Researcher: A tryptophan on a helix marks this site on a GlxA family transcriptional regulator with an amidase domain, from Burkholderiaceae.

The target, possibly a single domain, is: MIAIQQYMLDNLAVEHTLASLAERAHMSARNMTRLFSKECGIRPTLFLNNARIDAARRYLESTDLPLRDIARWCGFDGTDGLRRTFQRRLQINPADYRSRFRSADSPDRRQDVVAHAR

The starting nanobody is: QVQLVETGGGLVQAGGSLRLSCAASGRTSSDDPMAWFRQAPGTEREFVALIFDSGSAIYADSVKGRFVISRDNDKNMAYLQMNSLKSEDTAIYYCGAGVRSNYGIFPPSGQVDYWGQGTQVTVSS

Co-folded model of the target and the binder:
Amino acid sequence: MIAIQQYMLDNLAVEHTLASLAERAHMSARNMTRLFSKECGIRPTLFLNNARIDAARRYLESTDLPLRDIARWCGFDGTDGLRRTFQRRLQINPADYRSRFRSADSPDRRQDVVAHAR
Amino acid sequence: QVQLVETGGGLVQAGGSLRLSCAASGRTSSDDPMAWFRQAPGTEREFVALIFDSGSAIYADSVKGRFVISRDNDKNMAYLQMNSLKSEDTAIYYCGAGVRSNYGIFPPSGQVDYWGQGTQVTVSS
Repeated sequence: MIAIQQYMLDNLAVEHTLASLAERAHMSARNMTRLFSKECGIRPTLFLNNARIDAARRYLESTDLPLRDIARWCGFDGTDGLRRTFQRRLQINPADYRSRFRSADSPDRRQDVVAHAR
Repeated sequence: QVQLVETGGGLVQAGGSLRLSCAASGRTSSDDPMAWFRQAPGTEREFVALIFDSGSAIYADSVKGRFVISRDNDKNMAYLQMNSLKSEDTAIYYCGAGVRSNYGIFPPSGQVDYWGQGTQVTVSS
């Protein structure tokens, strides 16, 4: 299953299905999912979703890419798909995530002196 | 049938500048990012910069602030303006198209579908 993990990480934006991954692994979807979950601790679809979120978080933190480009680059269903996934999984939208990370890194944020709870 | 042709390489003194150009032909999608990679002798081909059709760009840490990638979508051209050149920038520079994402921040060379022939950049001290 390490080869299936690496394949998904190297093809982050490609549409993967249990059927397509199972075909690549030369086994049934049921057996591939069982073995993958045993070795990785999570199902293949959740593994892929986590990888896409982690990649998107890094691009939000370290680049000025617009959300449209991040969404396409990481394999989300447009900007709306990125927003829905971030809201569902992290309970924050991507633009707010970027803003909070950038504000925490800024040495000259004067608004932070009085209002620490915003 | 994508073809990429790099021009603009040469010999330059440290601290100098060069501008590389990449002419693409046969591209079927202007949405795909274009990239510059480089390879010094005895090393793997490494990421330099990538640019989306929107004009948004990603840079390797080693070149950020010194190099500027740009593109002209109408002409199918990508450019790399290299400023404040250092001896460690000496390499063959490759234009890449069909660049695919991976889990890492910087795509490795295996995530590029099409390569040019490369253009030599040599920075002398």

How do they meet?

Modeller: All structures and binding effects here are a prediction model's presumably reasonable guesses, and none is measured. Numbering is sequential along each chain. The binder's P33, L50, F52, V99 and S101 surround target W73. CDR2 meets target D69, while CDR3 reaches target L9, R58 and Y59. This design is our initial reference.

Researcher: What happens with S54R in CDR2 and Y103H in CDR3?

Modeller: Predicted binding is about unchanged, so the reference stays. Binder R54 trades a hydrogen bond to target D69 for contact with the target's like-charged R68. H103 loses the tyrosine's contacts with target A51 and D54 but keeps its backbone hydrogen bonds, suggesting that the tyrosine is dispensable.

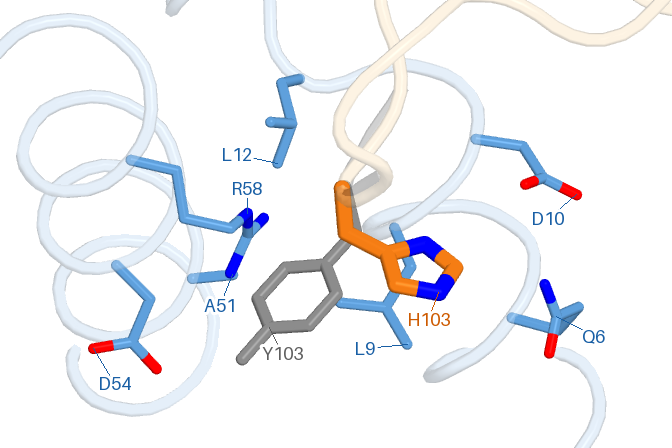
Y103H is shown near target L9, D54 and R58, with the old side chain gray, the new one orange and target residues blue. The close-ups each come from a single predicted structure, whose polar contacts are dashed; the text follows the consensus of the predictions, so the two can differ.

Researcher: And R100W with S101L, both in CDR3?

Modeller: They are predicted to diminish binding greatly. In the reference, binder R100 only grazes the target, while S101 touches target W73 and hydrogen-bonds to its backbone. The candidate has no reliable pose, so its contacts cannot explain the loss.

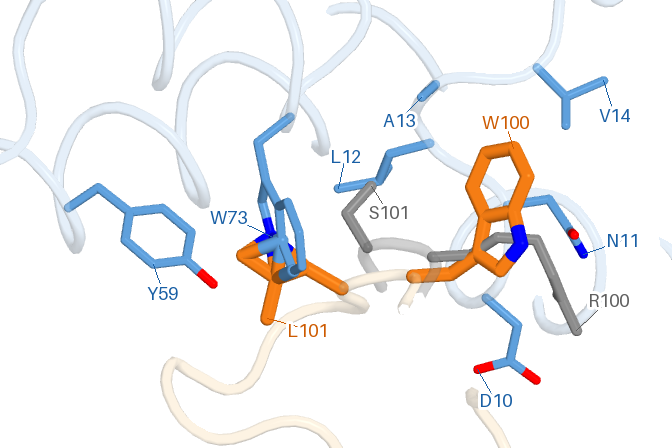
S101L and R100W appear with target D10, Y59 and W73.

Researcher: What about S29R in CDR1 with Y103P?

Modeller: This candidate is predicted to bind more tightly and becomes the reference. Binder R29 makes no stable contact. P103 touches less than tyrosine does, but keeps contact with target L9 and a backbone bond to target R58. Binder I58 and V99 gain interactions with target W73. Proline may favor a useful loop shape, though neither mutation is isolated.

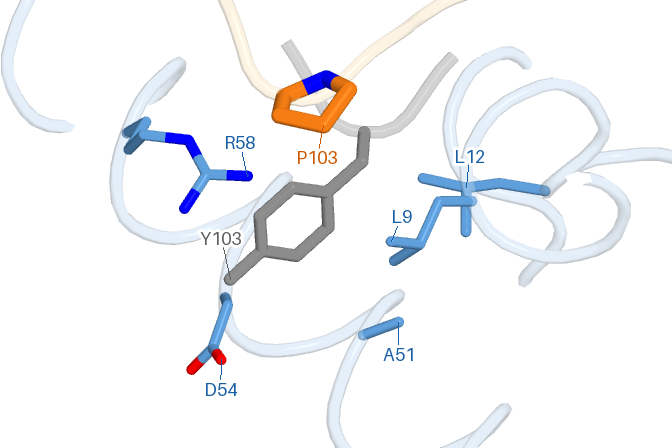
Y103P is shown with target L9, D54 and R58.

Researcher: How does S54G with S101H fare?

Modeller: Predicted binding is sharply reduced. Glycine loses the hydrogen bond to target D69, and histidine bonds to target Y59 instead of the W73 backbone. The pose shifts, undoing the recent gains at binder I58 and V99. A large side chain at 101 may fit poorly.

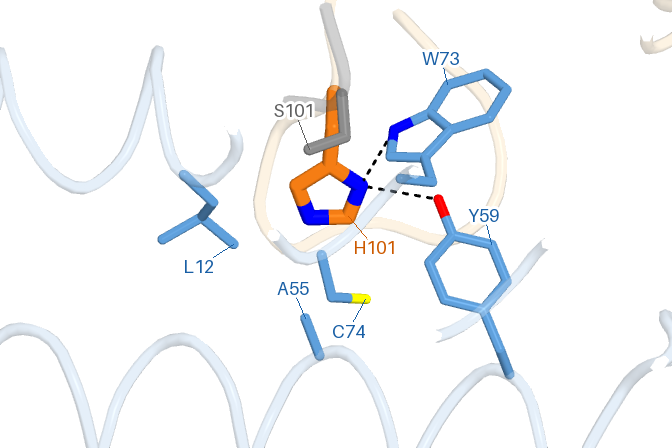
S101H appears beside target L12, Y59 and W73.

Researcher: What do F52L in CDR2 and I105H in CDR3 do?

Modeller: They are predicted to weaken binding. Binder L52 keeps the phenylalanine's partners, target L65, D69 and W73. H105 merely brushes target R58, whereas isoleucine rests against target R58, Y59 and S62. That lost packing is a plausible cause, although the smaller residue at 52 could contribute.

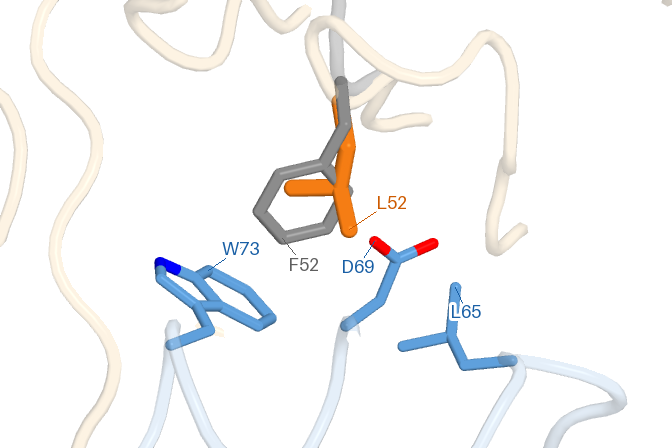
F52L is shown with target L65, D69 and W73, the old binder overlaid on the new pose.

Researcher: And D32N in CDR1 with N102V in CDR3?

Modeller: The candidate is predicted to bind more weakly. Neutralizing binder D32 removes its salt bridge to target R72, and V102 lacks the asparagine's backbone bond to target Y59. Either loss could matter.

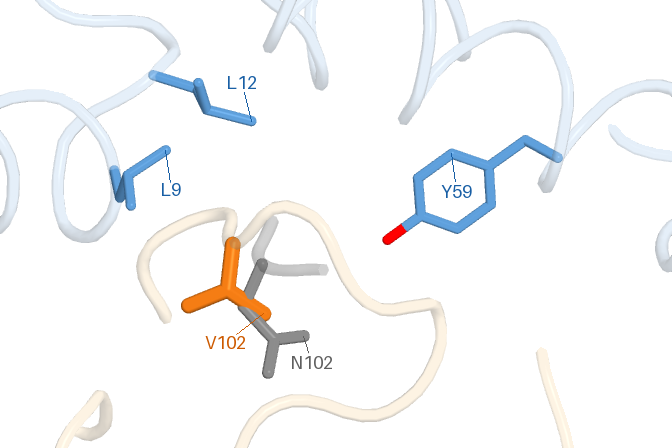
N102V appears with target L9, L12 and Y59.

Researcher: What about A57Y in CDR2 with P103Q?

Modeller: Predicted binding is improved, and both mutations enter the reference. The contacts don't explain why. Binder residue 57 still only skims target L65, and glutamine keeps proline's interactions with target L9 and R58. Proline's rigidity is apparently unnecessary here.

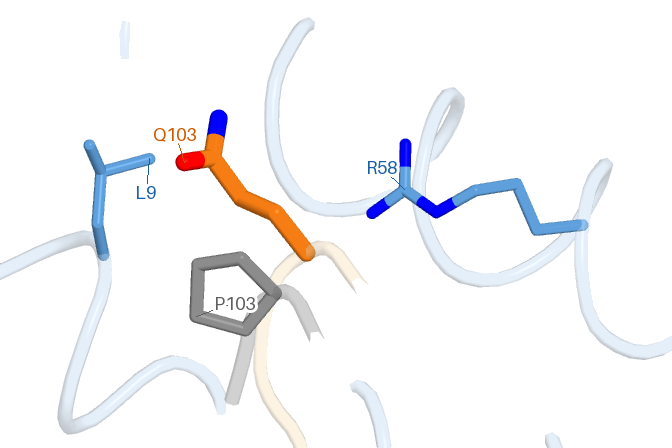
P103Q is shown beside target L9 and R58.

Researcher: How do S101P and N102G do together?

Modeller: They are predicted to boost binding, giving a new reference. Binder P101 gives up serine's hydrogen bond but still lies against target Y59 and W73, aromatic rings that suit its nonpolar ring. G102 replaces glancing contacts with a backbone bond to target R58. Binder P107 also reaches target W73, while Q103 leaves target L9. A rigid proline beside a flexible glycine may help the loop turn.

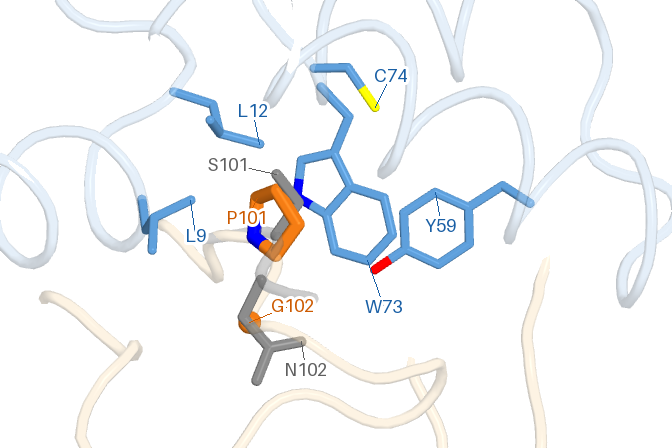
S101P and N102G appear with target L12, Y59 and W73.

Researcher: What follows from R29L with G104A in CDR3?

Modeller: Predicted binding is reduced. In the reference, binder R29 now has a backbone bond to target R72, and G104 has one to target Y59. Both disappear, as does the bond from binder Q103 to target R58. Even a methyl group at 104 may disturb the loop, but R29L could share the blame.

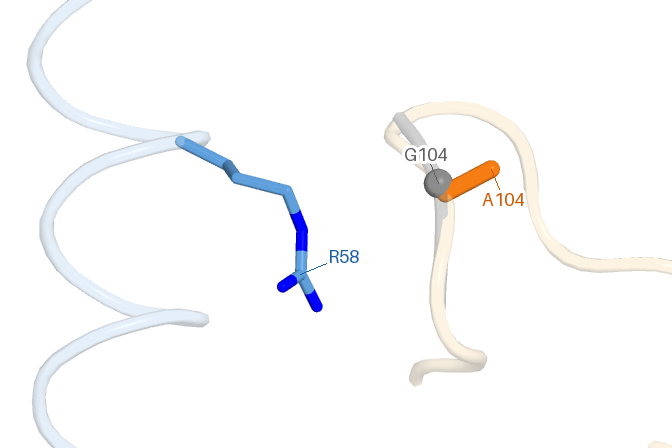
G104A is shown near target R58.

Researcher: And P101I with G104D?

Modeller: This pair is predicted to weaken binding greatly. Isoleucine keeps proline's contacts with target Y59 and W73, and aspartate keeps glycine's backbone bond. However, binder G102 loses its bond to target R58, and I105 leaves target S62, perhaps because the loop is strained.

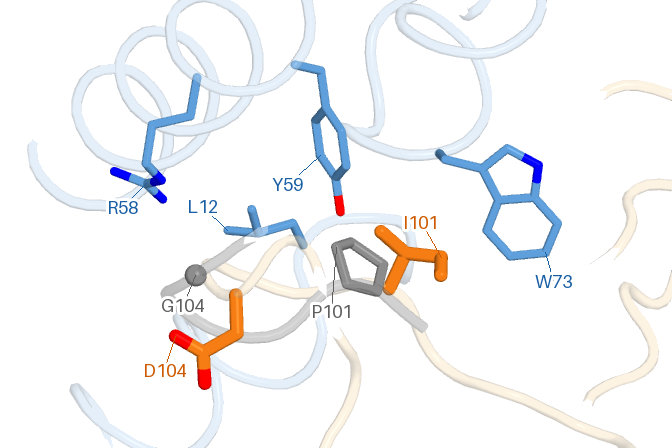
P101I and G104D appear with target R58, Y59 and W73.

Researcher: What about S30R in CDR1 with I105L?

Modeller: Predicted binding is essentially unchanged, and neither mutation is kept. Binder residue 30 goes from grazing target R72 to no stable contact. L105 loses target R58 but retains Y59 and S62, so another aliphatic side chain seems acceptable. The backbone bond of binder G104 switches from target Y59 to R58.

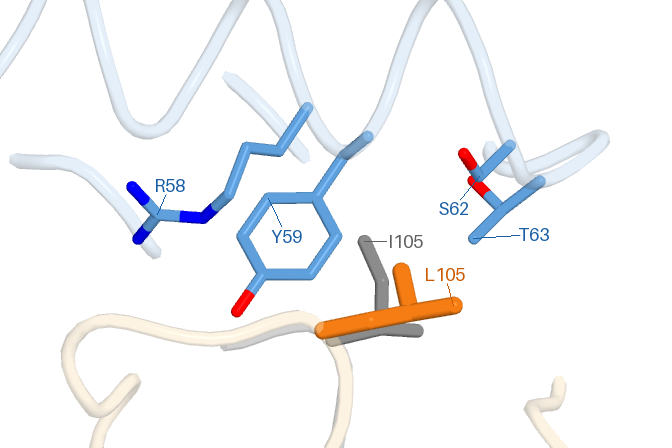
I105L is shown with target R58, Y59 and S62.

Researcher: How does P101I fare with G104M?

Modeller: That candidate is predicted to bind far more weakly. Binder I101 adds a backbone bond to target L12, but M104 loses the one to target Y59. Farther away, binder L50, F52 and S56 lose contact with target W73, D69 and P66, respectively, suggesting that the disturbance spreads to CDR2.

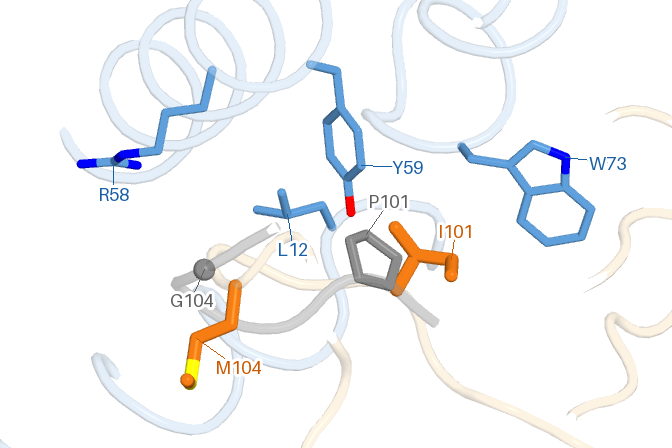
P101I and G104M appear near target L12, Y59 and W73.

Researcher: And P101T with G104Y?

Modeller: Predicted binding is greatly reduced. The pose shifts, and binder T101 touches target L12 instead of Y59 and W73, although Y104 keeps glycine's backbone bond. As with the other pairs at these positions, the two mutations' effects cannot be separated.

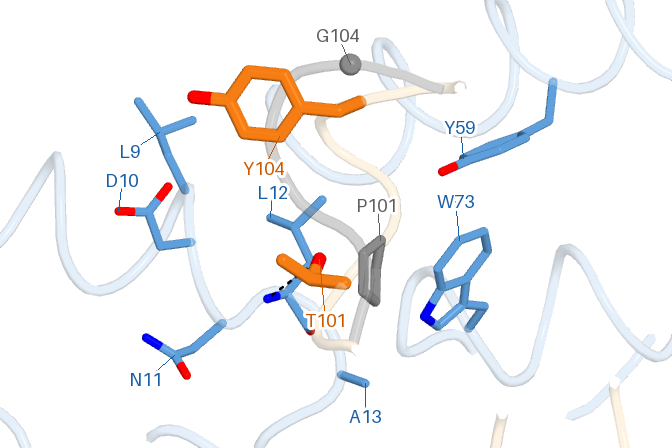
P101T and G104Y are shown with target L12, Y59 and W73.

Researcher: What do S54K and G102D do?

Modeller: They are predicted to diminish binding. Lysine exchanges the hydrogen bond to target D69 for contact with target R68, which also gains a salt bridge to binder D53. D102 keeps the backbone bond to target R58. Since the S54R candidate tolerates a similar exchange, losing glycine's flexibility may be the larger cost.

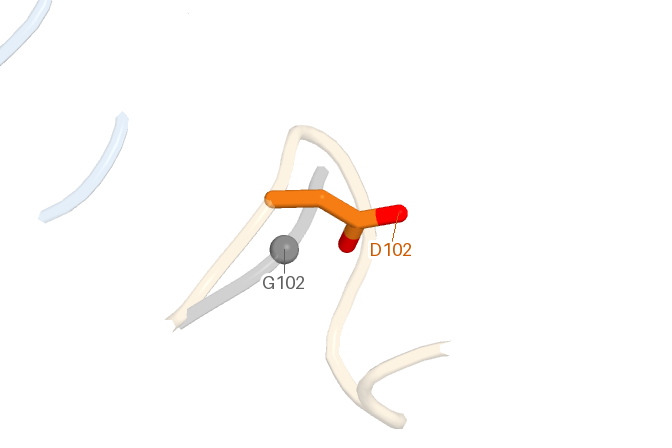
G102D is shown with no target residue close enough to draw.

Researcher: What about D53T with S54T?

Modeller: Predicted binding stays about the same, so the reference stands. Binder T53 removes a negative charge near target D69, with no evident benefit. T54 preserves serine's hydroxyl and its bond to D69, and adds contact with target R68.

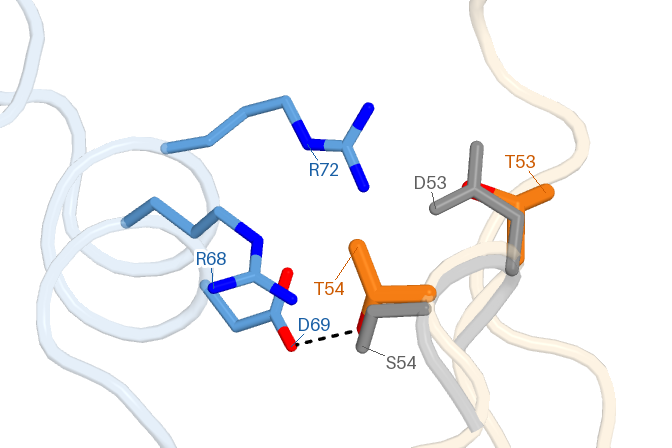
S54T and D53T appear with target R68, D69 and R72.

Researcher: Which design comes out best overall?

Modeller: The one carrying S29R, A57Y, S101P, N102G and Y103Q. It is predicted to bind far more tightly than the start, with a confidently modelled interface.

Its sequence is: QVQLVETGGGLVQAGGSLRLSCAASGRTRSDDPMAWFRQAPGTEREFVALIFDSGSYIYADSVKGRFVISRDNDKNMAYLQMNSLKSEDTAIYYCGAGVRPGQGIFPPSGQVDYWGQGTQVTVSS

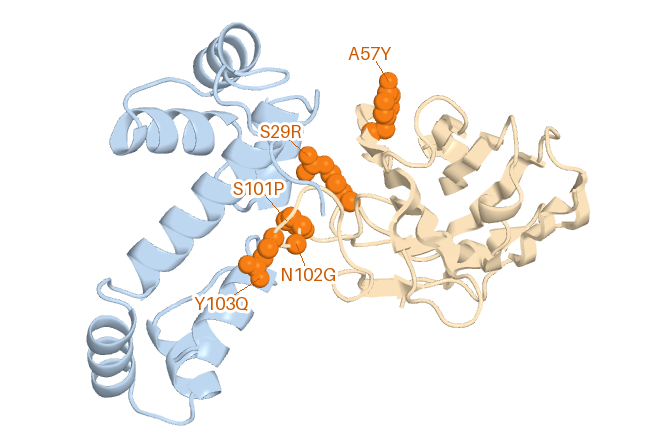
The final complex shows the target in pale blue, the binder in pale orange and the side chains that differ from the start as orange spheres.

Researcher: What does this target want from a binder?

Modeller: The predictions favor a nonpolar cradle for target W73, here formed by binder P33, L50, F52, I58, P101 and P107. Beside it, they favor a CDR3 turn whose backbone at 102 to 104 hydrogen-bonds to target R58 and Y59. That suggests proline at 101, glycines at 102 and 104, and isoleucine or leucine at 105, while 103 accepts varied side chains. Polar contacts complete the interface: binder S54 and S56 bond to target D69, and binder R100 and Q111 to the backbone of target D10.

Because the mutations come in pairs, these preferences are inferences. With that caution, the predictions favor keeping the turn compact and avoiding bulky residues at 101, histidine at 105 and replacements for either glycine.